A tyrosine near the N-terminus stands out in this site, where it shares a largely helical surface with several leucines and a pair of arginines. The target is a winged helix-turn-helix transcriptional regulator from Pseudomonadota, possibly a single domain of it, and the design is a 74-residue minibinder with three helices.

Target sequence: MADVYQALSSSVRRDILALLKMQDLSAGDIAEQLDVGRSTLSGHLNVLKSADLVATQRQGTTIMYSLKTSVVEDVLNQLYSLFAKDTKE

Starting binder: SRREIERFLRAIARATGEEPDEFVEAVLMAVYEDNVRENGSEDIDLVYETIAEIFAFLFDNFGEEFIRRLRAAA

Folding the sequences together gives this model.
Amino acid sequence: MADVYQALSSSVRRDILALLKMQDLSAGDIAEQLDVGRSTLSGHLNVLKSADLVATQRQGTTIMYSLKTSVVEDVLNQLYSLFAKDTKE
Amino acid sequence: SRREIERFLRAIARATGEEPDEFVEAVLMAVYEDNVRENGSEDIDLVYETIAEIFAFLFDNFGEEFIRRLRAAA
């Protein structure tokens, strides 16, 4: 769980997730849209993949990144159970 | 403030059955390590600012579904 907070610590990584929320993108597309160097981006994408926040799919010679919502949903559910618990016995 | 962030993290830990002090320490350490690695910063105030930014990001980008779930539970 703490690894999710670590992955979200970088504003660049948060920006990557916001882009992927809108559509699946290749690393080249992400680098172009965020104006981030390839080596720096590669490190960020590895962190996001290790935290299970993104998935990859090979399309020919290109790797496409997509947002995985399962981890975000788990965090939101933890927050939801906090608020819901106060209203029930 | 630091107290407010830690209180919120402790509340999350209690809701999920985790030990509150261990969870707070784990989150603070994880964010600290990332700040050192990415920004070269050992500033603890930035760690707390980062956690606040994480919460804001989650609510800004996914908050509509979260609010909908709260309303359905009411």
């Amino acid at each position: 769980m703490a690894d999710v907070y670590q992955a979200l610590s970088s504003s660049v990584r948060r920006d990557i997730l916001a882009l992927l929320k809108m559509q699946d993108l290749s690393a080249g597309d992400i680098a172009e849209q965020l104006d981030v160097g390839r080596s720096t981006l590669s490190g960020h994408l590895n962190v996001l993949k290790s935290a299970d926040l993104v998935a990859t799919q090979r399309q020919g010679t290109t790797i496409m990144y997509s947002l995985k919502t399962s981890v975000v949903e788990d965090v939101l559910n933890q927050l939801y159970s906090l608020f819901a618990k106060d209203t029930k016995e | 403030s630091r107290r407010e962030i830690e209180r919120f993290l402790r509340a999350i830990a209690r809701a999920t059955g985790e030990e509150p002090d261990e969870f707070v320490e784990a989150v603070l350490m994880a964010v600290y390590e990332d700040n050192v690695r990415e920004n070269g910063s050992e500033d603890i105030d930035l760690v707390y600012e980062t956690i606040a930014e994480i919460f804001a990001f989650l609510f800004d980008n996914f908050g509509e579904e979260f609010i909908r779930r709260l309303r359905a539970a009411a």

All structures here are computed, and each outcome is inferred from the modelled interface, not measured. Every trial alters the incumbent, the best design so far, and is compared with it.

Trial 1 is Val27Asp + Glu38His + Asn61Asp. In the binder's second helix, Val27 rests against target Tyr5 and Glu38 forms a salt bridge with target Arg13; in the third, Asn61 has a backbone hydrogen bond with target Lys21. Predicted affinity decreases sharply, and no reliable binding arrangement emerges. Placing a carboxylate against an aromatic ring and removing a charge pair could both be costly.

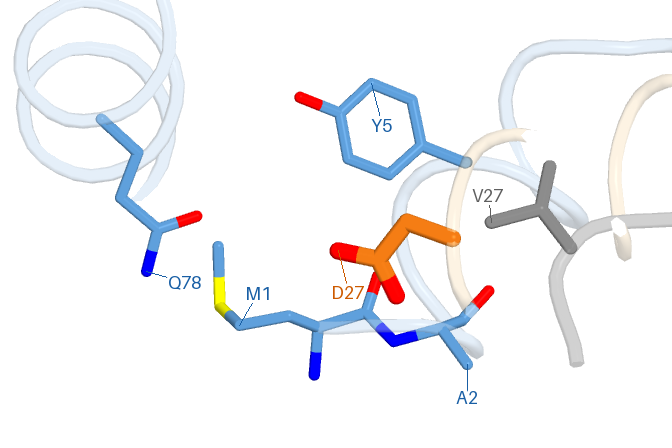
Val27Asp near target Ala2 and Tyr5, with the old side chain gray, the new one orange and target residues blue. Each close-up shows one of several predicted models, with close polar atoms joined by dashes; the text follows the consensus of the predictions, so the two can differ.

Trial 2 makes Thr16Ser + Ala56Gly + Ile67Tyr. Thr16, in the first helix, touches target Gln78, while Ala56 and Ile67, in the third, have no lasting target contact. The modelled interaction gets stronger, and this design becomes the incumbent. Tyr67 lies against target Leu76 and Tyr80 and hydrogen-bonds to the Leu76 backbone, whereas Ser16 only grazes Gln78 and Gly56 makes no contact. The tyrosine, offering both a broad ring and a hydroxyl, is the likeliest contributor, though it is not tested alone.

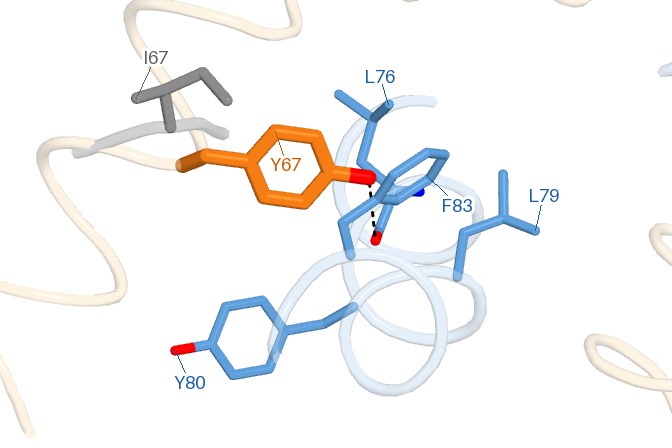
Ile67Tyr beside target Leu76, Leu79, Tyr80 and Phe83, with the old binder laid onto the new pose.

Trial 3 introduces Arg37Leu + Glu53Val + Phe66Lys. Arg37 has no regular partner, Glu53 pairs with target Arg14, and Phe66 covers target Glu73, Leu76 and Asn77. The combination is predicted to impair binding. Leu37 stays clear of the target, Val53 just brushes Arg14, and Lys66 only skims Asn77. Losing a salt bridge and an aromatic surface probably accounts for the decline.

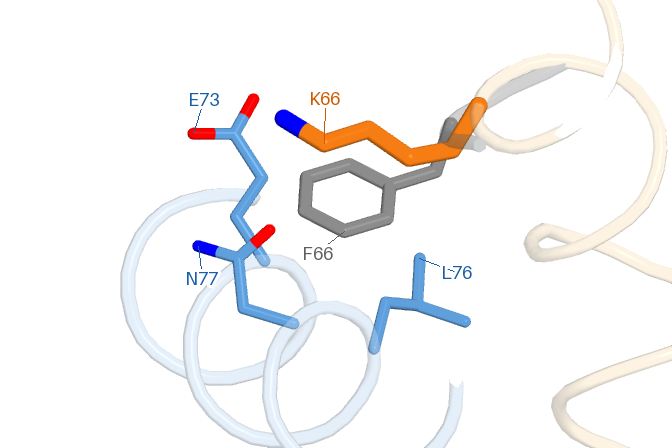
Phe66Lys with target Glu73, Leu76 and Asn77.

In trial 4 the changes are Asp34Gln + Phe59Leu. Asp34, in the second helix, sits against target Gln6 and Ser9 and forms a salt bridge with Arg13; Phe59, in the third, meets target Leu76 and Phe83. This variant is predicted to bind more weakly. Gln34 keeps the same neighbours but offers Arg13 only a neutral hydrogen bond, and Leu59 no longer reaches Leu76. Either loss could matter.

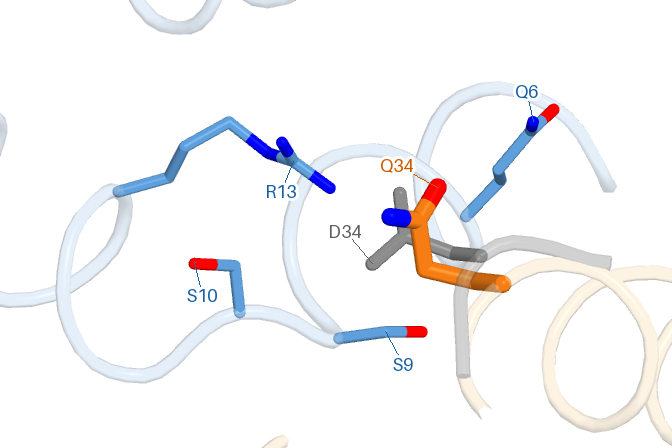
Asp34Gln among target Gln6, Ser9, Ser10 and Arg13.

Trial 5 combines Asp34His + Phe57Asp + Phe62Val. Asp34 pairs with target Arg13, Phe57 leans on target Arg14 and Leu17, and Phe62 on target Leu67 and Val72. The modelled interaction gets much weaker, and the binder cannot be placed with confidence. Giving up a charge pair and two rings of the third helix likely removes too much support.

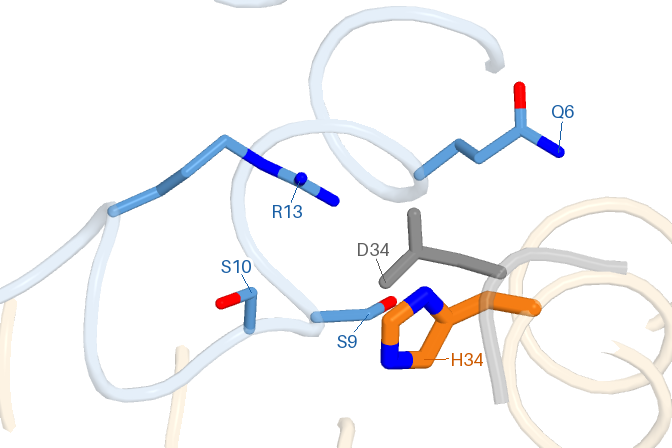
Asp34His with target Gln6, Ser9, Ser10 and Arg13.

Trial 6 brings Ala26Ser + Asp34Thr + Leu58Gln. Ala26 grazes target Ala2, Asp34 holds its salt bridge, and Leu58 nestles against target Leu8 and Val72. Predicted affinity decreases steeply. Ser26 behaves like the alanine, Thr34 retains only target Ser9, and Gln58 trades its partners for target Leu76. A polar amide probably suits this hydrophobic patch poorly, and threonine, like glutamine and histidine, lacks the negative charge that complements Arg13.

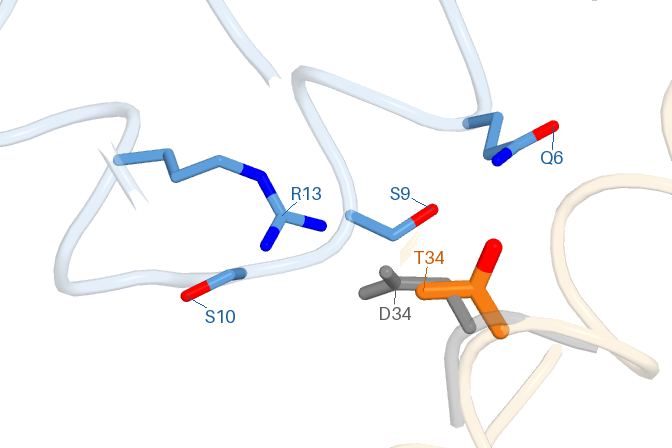
Asp34Thr facing target Gln6, Ser9, Ser10 and Arg13.

Trial 7 is Ile12Val + Glu25Ala. Ile12, in the first helix, contacts target Gln78 and Leu79, while Glu25, in the second, has no target partner. The pair is predicted to improve binding and is carried forward. Val12 touches the same residues and Ala25 touches none, so the contacts do not explain the gain. Alanine's preference for helices might help.

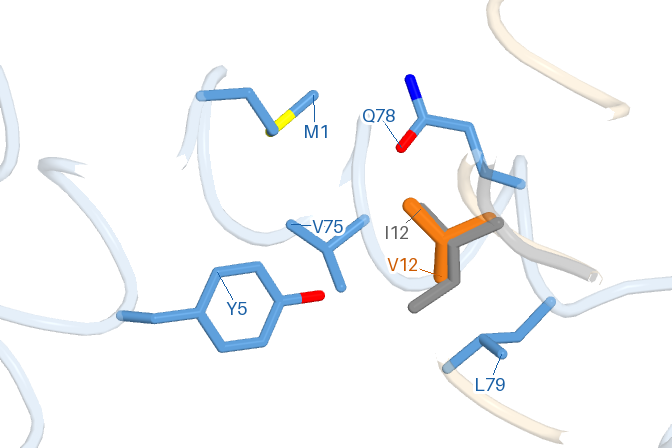
Ile12Val near target Tyr5, Val75, Gln78 and Leu79.

Trial 8 applies Glu4Ile + Val12Ile + Glu53Gln. Glu4 makes no steady contact, Val12 meets target Gln78 and Leu79, and Glu53 forms its salt bridge with target Arg14. Predicted affinity increases, giving a new incumbent. Ile4 stays off the target, the restored Ile12 keeps valine's partners, Gln53 hydrogen-bonds to Arg14, and binder Phe59 gains target Leu79. The credit cannot be divided, but a neutral polar partner appears acceptable to Arg14.

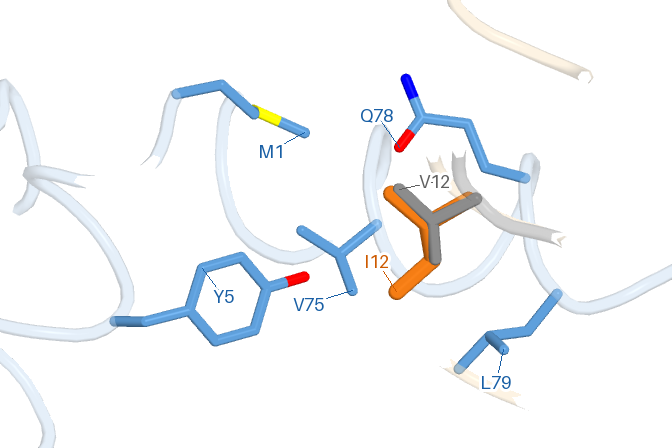
Val12Ile near target Tyr5, Val75, Gln78 and Leu79.

Trial 9 tests Arg7Tyr + Ile12Leu + Phe62Leu. Arg7, in the first helix, forms a salt bridge with target Asp86, Ile12 adjoins target Gln78 and Leu79, and Phe62 meets target Leu67 and Val72. The design is predicted to bind far more weakly. Tyr7 finds no partner, Leu12 keeps the isoleucine's contacts, and Leu62 exchanges target Leu67 for Lys21. Binder Tyr67 also loses hold of target Leu76, suggesting a disturbance beyond the missing charge pair.

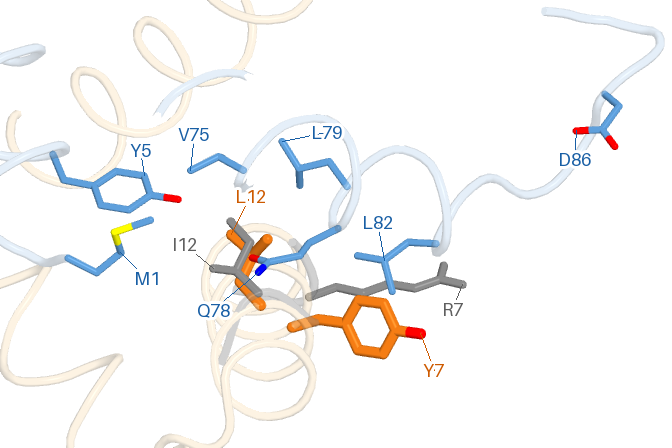
Ile12Leu and Arg7Tyr with target Gln78, Leu79, Leu82 and Asp86.

Trial 10 pairs Val31Ile + Phe55Leu. Both original residues, from the second and third helices respectively, press against target Tyr5, and Phe55 also reaches target Leu79. The modelled interaction gets considerably weaker. Ile31 keeps Tyr5 and adds target Ser9, but Leu55 leaves Tyr5 and scarcely meets Leu79, while binder Ile12 and Ala15 lose target Gln78. Leucine may be too small to span the gap, or the larger Ile31 may push the helices out of place.

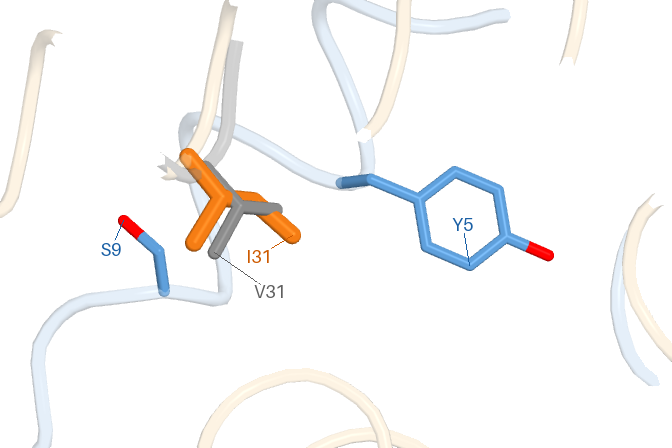
Val31Ile beside target Tyr5 and Ser9.

Trial 11 consists of Asn35Asp + Asn61His + Tyr67Leu. Asn35 has no target contact, Asn61 has its backbone hydrogen bond with target Lys21, and Tyr67 engages target Leu76 and Tyr80. These changes are predicted to impair binding severely. Asp35 remains uninvolved and His61 preserves the bond, but Leu67 loses all steady contact. That points to the tyrosine, whose reach and hydroxyl neither leucine nor the original isoleucine supplies.

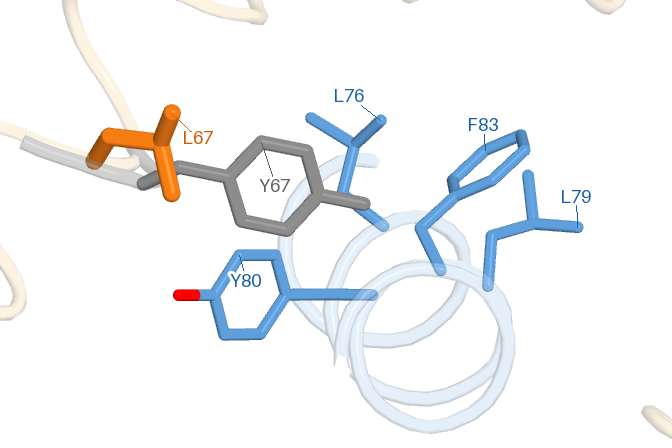
Tyr67Leu with target Leu76, Leu79, Tyr80 and Phe83.

Trial 12 makes Ile12Leu + Ala30Glu + Tyr67Leu. Ile12 and Tyr67 have the contacts just described, and Ala30, in the second helix, fits against target Ala2 and Gln6, with a backbone hydrogen bond to the latter. Predicted affinity decreases greatly. Leu12 adds target Leu82, Glu30 keeps its neighbours without the hydrogen bond, and Leu67 again falls away from the target. The lost interactions seem to outweigh any extra packing.

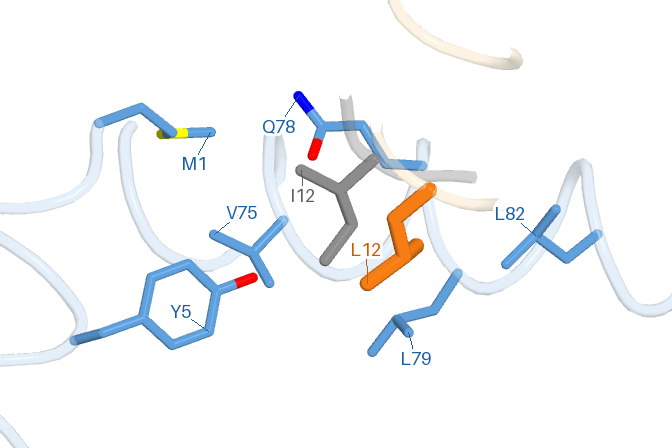
Ile12Leu with target Val75, Gln78, Leu79 and Leu82.

Trial 13 is Ile12Leu + Val27Trp + Ala30Thr. Ile12 lies by target Gln78 and Leu79, while Val27 and Ala30 both touch target Ala2, along with Tyr5 and Gln6 respectively. The variant is predicted to bind much more weakly. The binder shifts on the target: Leu12 swaps Gln78 for Leu82, Trp27 keeps only Tyr5, and Thr30 touches Gln6 without the hydrogen bond. Added bulk probably prevents the second helix from approaching closely.

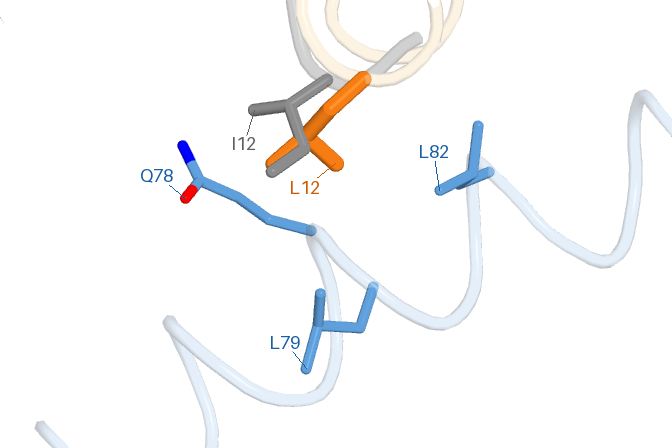
Ile12Leu with target Gln78, Leu79 and Leu82, the old binder laid onto the new pose.

Trial 14 alters the third helix with Ile54Leu + Tyr67Gly + Leu70Ala. Ile54 contacts target Tyr5, Leu8 and Ser9, Tyr67 engages target Leu76, and both Tyr67 and Leu70 meet target Tyr80. The modelled interaction gets weaker. Leu54 gives up Ser9, and neither Gly67 nor Ala70 reaches the target. New contacts elsewhere, including binder Phe23 with target Tyr5, may explain why the loss is milder than in the Tyr67Leu variants.

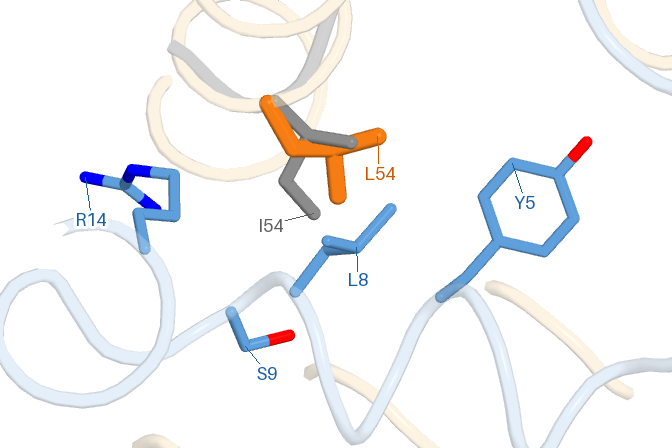
Ile54Leu among target Tyr5, Leu8, Ser9 and Arg14.

Trial 15 uses Val27Leu + Ala30Asp + Ile54Met. Val27 touches target Ala2 and Tyr5, Ala30 target Ala2 and Gln6, and Ile54 target Tyr5, Leu8 and Ser9. The set is predicted to impair binding substantially. Met54 retains the isoleucine's partners and Asp30 makes its own hydrogen bond to Gln6, but Leu27 and Asp30 both leave Ala2, and binder Val31 loses Tyr5. Crowding at positions 27 and 30 is again a plausible cause.

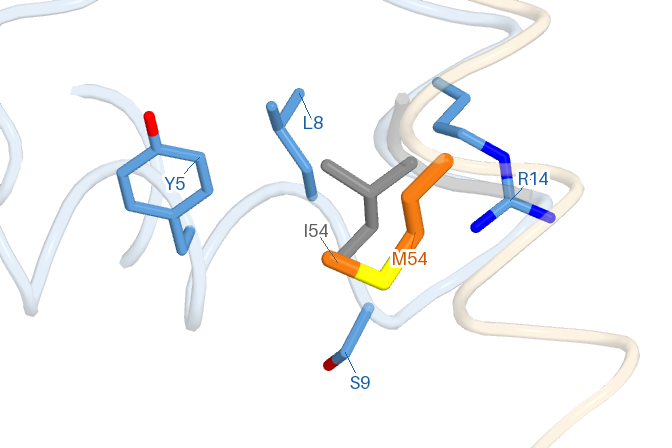
Ile54Met among target Tyr5, Leu8, Ser9 and Arg14.

Trial 16 joins Ile12Phe + Glu18Lys. Ile12 meets target Gln78 and Leu79, and Glu18, in a loop, lightly touches target Met1. Predicted affinity decreases markedly. Phe12 abandons Leu79 for target Met1 and Val75 while keeping Gln78, Lys18 has no partner, and contacts along the binder's third helix rearrange. The ring may not fit a space that accepts isoleucine or valine, though the charge reversal could also contribute.

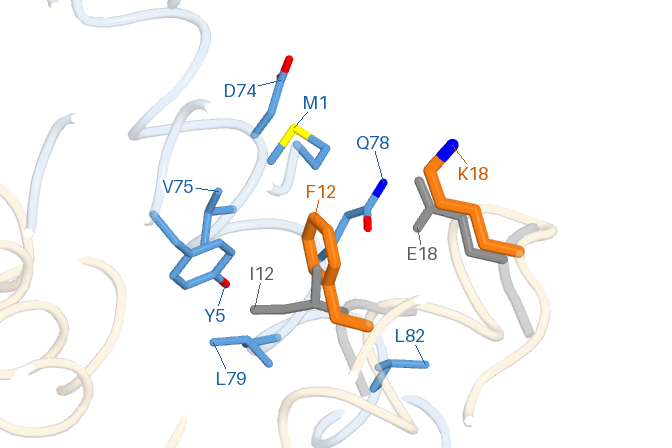
Ile12Phe and Glu18Lys with target Met1, Val75, Gln78 and Leu79.

The best design is the incumbent from trial 8, carrying Glu4Ile + Thr16Ser + Glu25Ala + Glu53Gln + Ala56Gly + Ile67Tyr relative to the start. It is predicted to bind far more tightly than the starting binder, with a confidently modelled interface.

Final binder: SRRIIERFLRAIARASGEEPDEFVAAVLMAVYEDNVRENGSEDIDLVYETIAQIFGFLFDNFGEEFYRRLRAAA

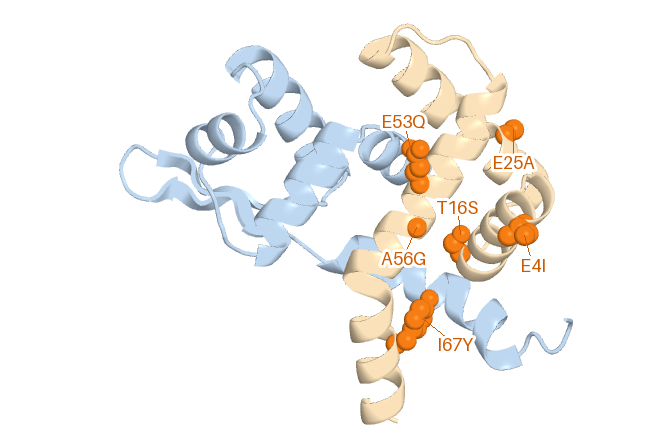
The final complex, with the target pale blue, the binder pale orange and side chains that differ from the start as orange spheres.

Since the changes come in groups, preferences at single positions remain inferences. The predictions favor a broad hydrophobic face, with binder Val27, Val31, Ile54 and Phe55 around target Tyr5, and binder Phe57, Leu58, Phe59, Phe62 and Phe66 covering target Leu8, Leu17, Leu67, Val72, Leu76 and Leu79. They favor tyrosine at binder position 67, for its ring against target Tyr80 and its hydrogen bond to the Leu76 backbone. Position 12 does best with a beta-branched side chain, isoleucine or valine, and position 30 with a small alanine close to target Ala2 and Gln6.

Around that face, the predictions favor aspartate at binder position 34 for target Arg13, arginine at 7 for target Asp86, and a polar side chain such as glutamine at 53 for target Arg14. They argue against extra bulk at 27 and 30, leucine or phenylalanine at 12, polar or charged residues in the hydrophobic face, and shrinking the aromatic side chains of the third helix.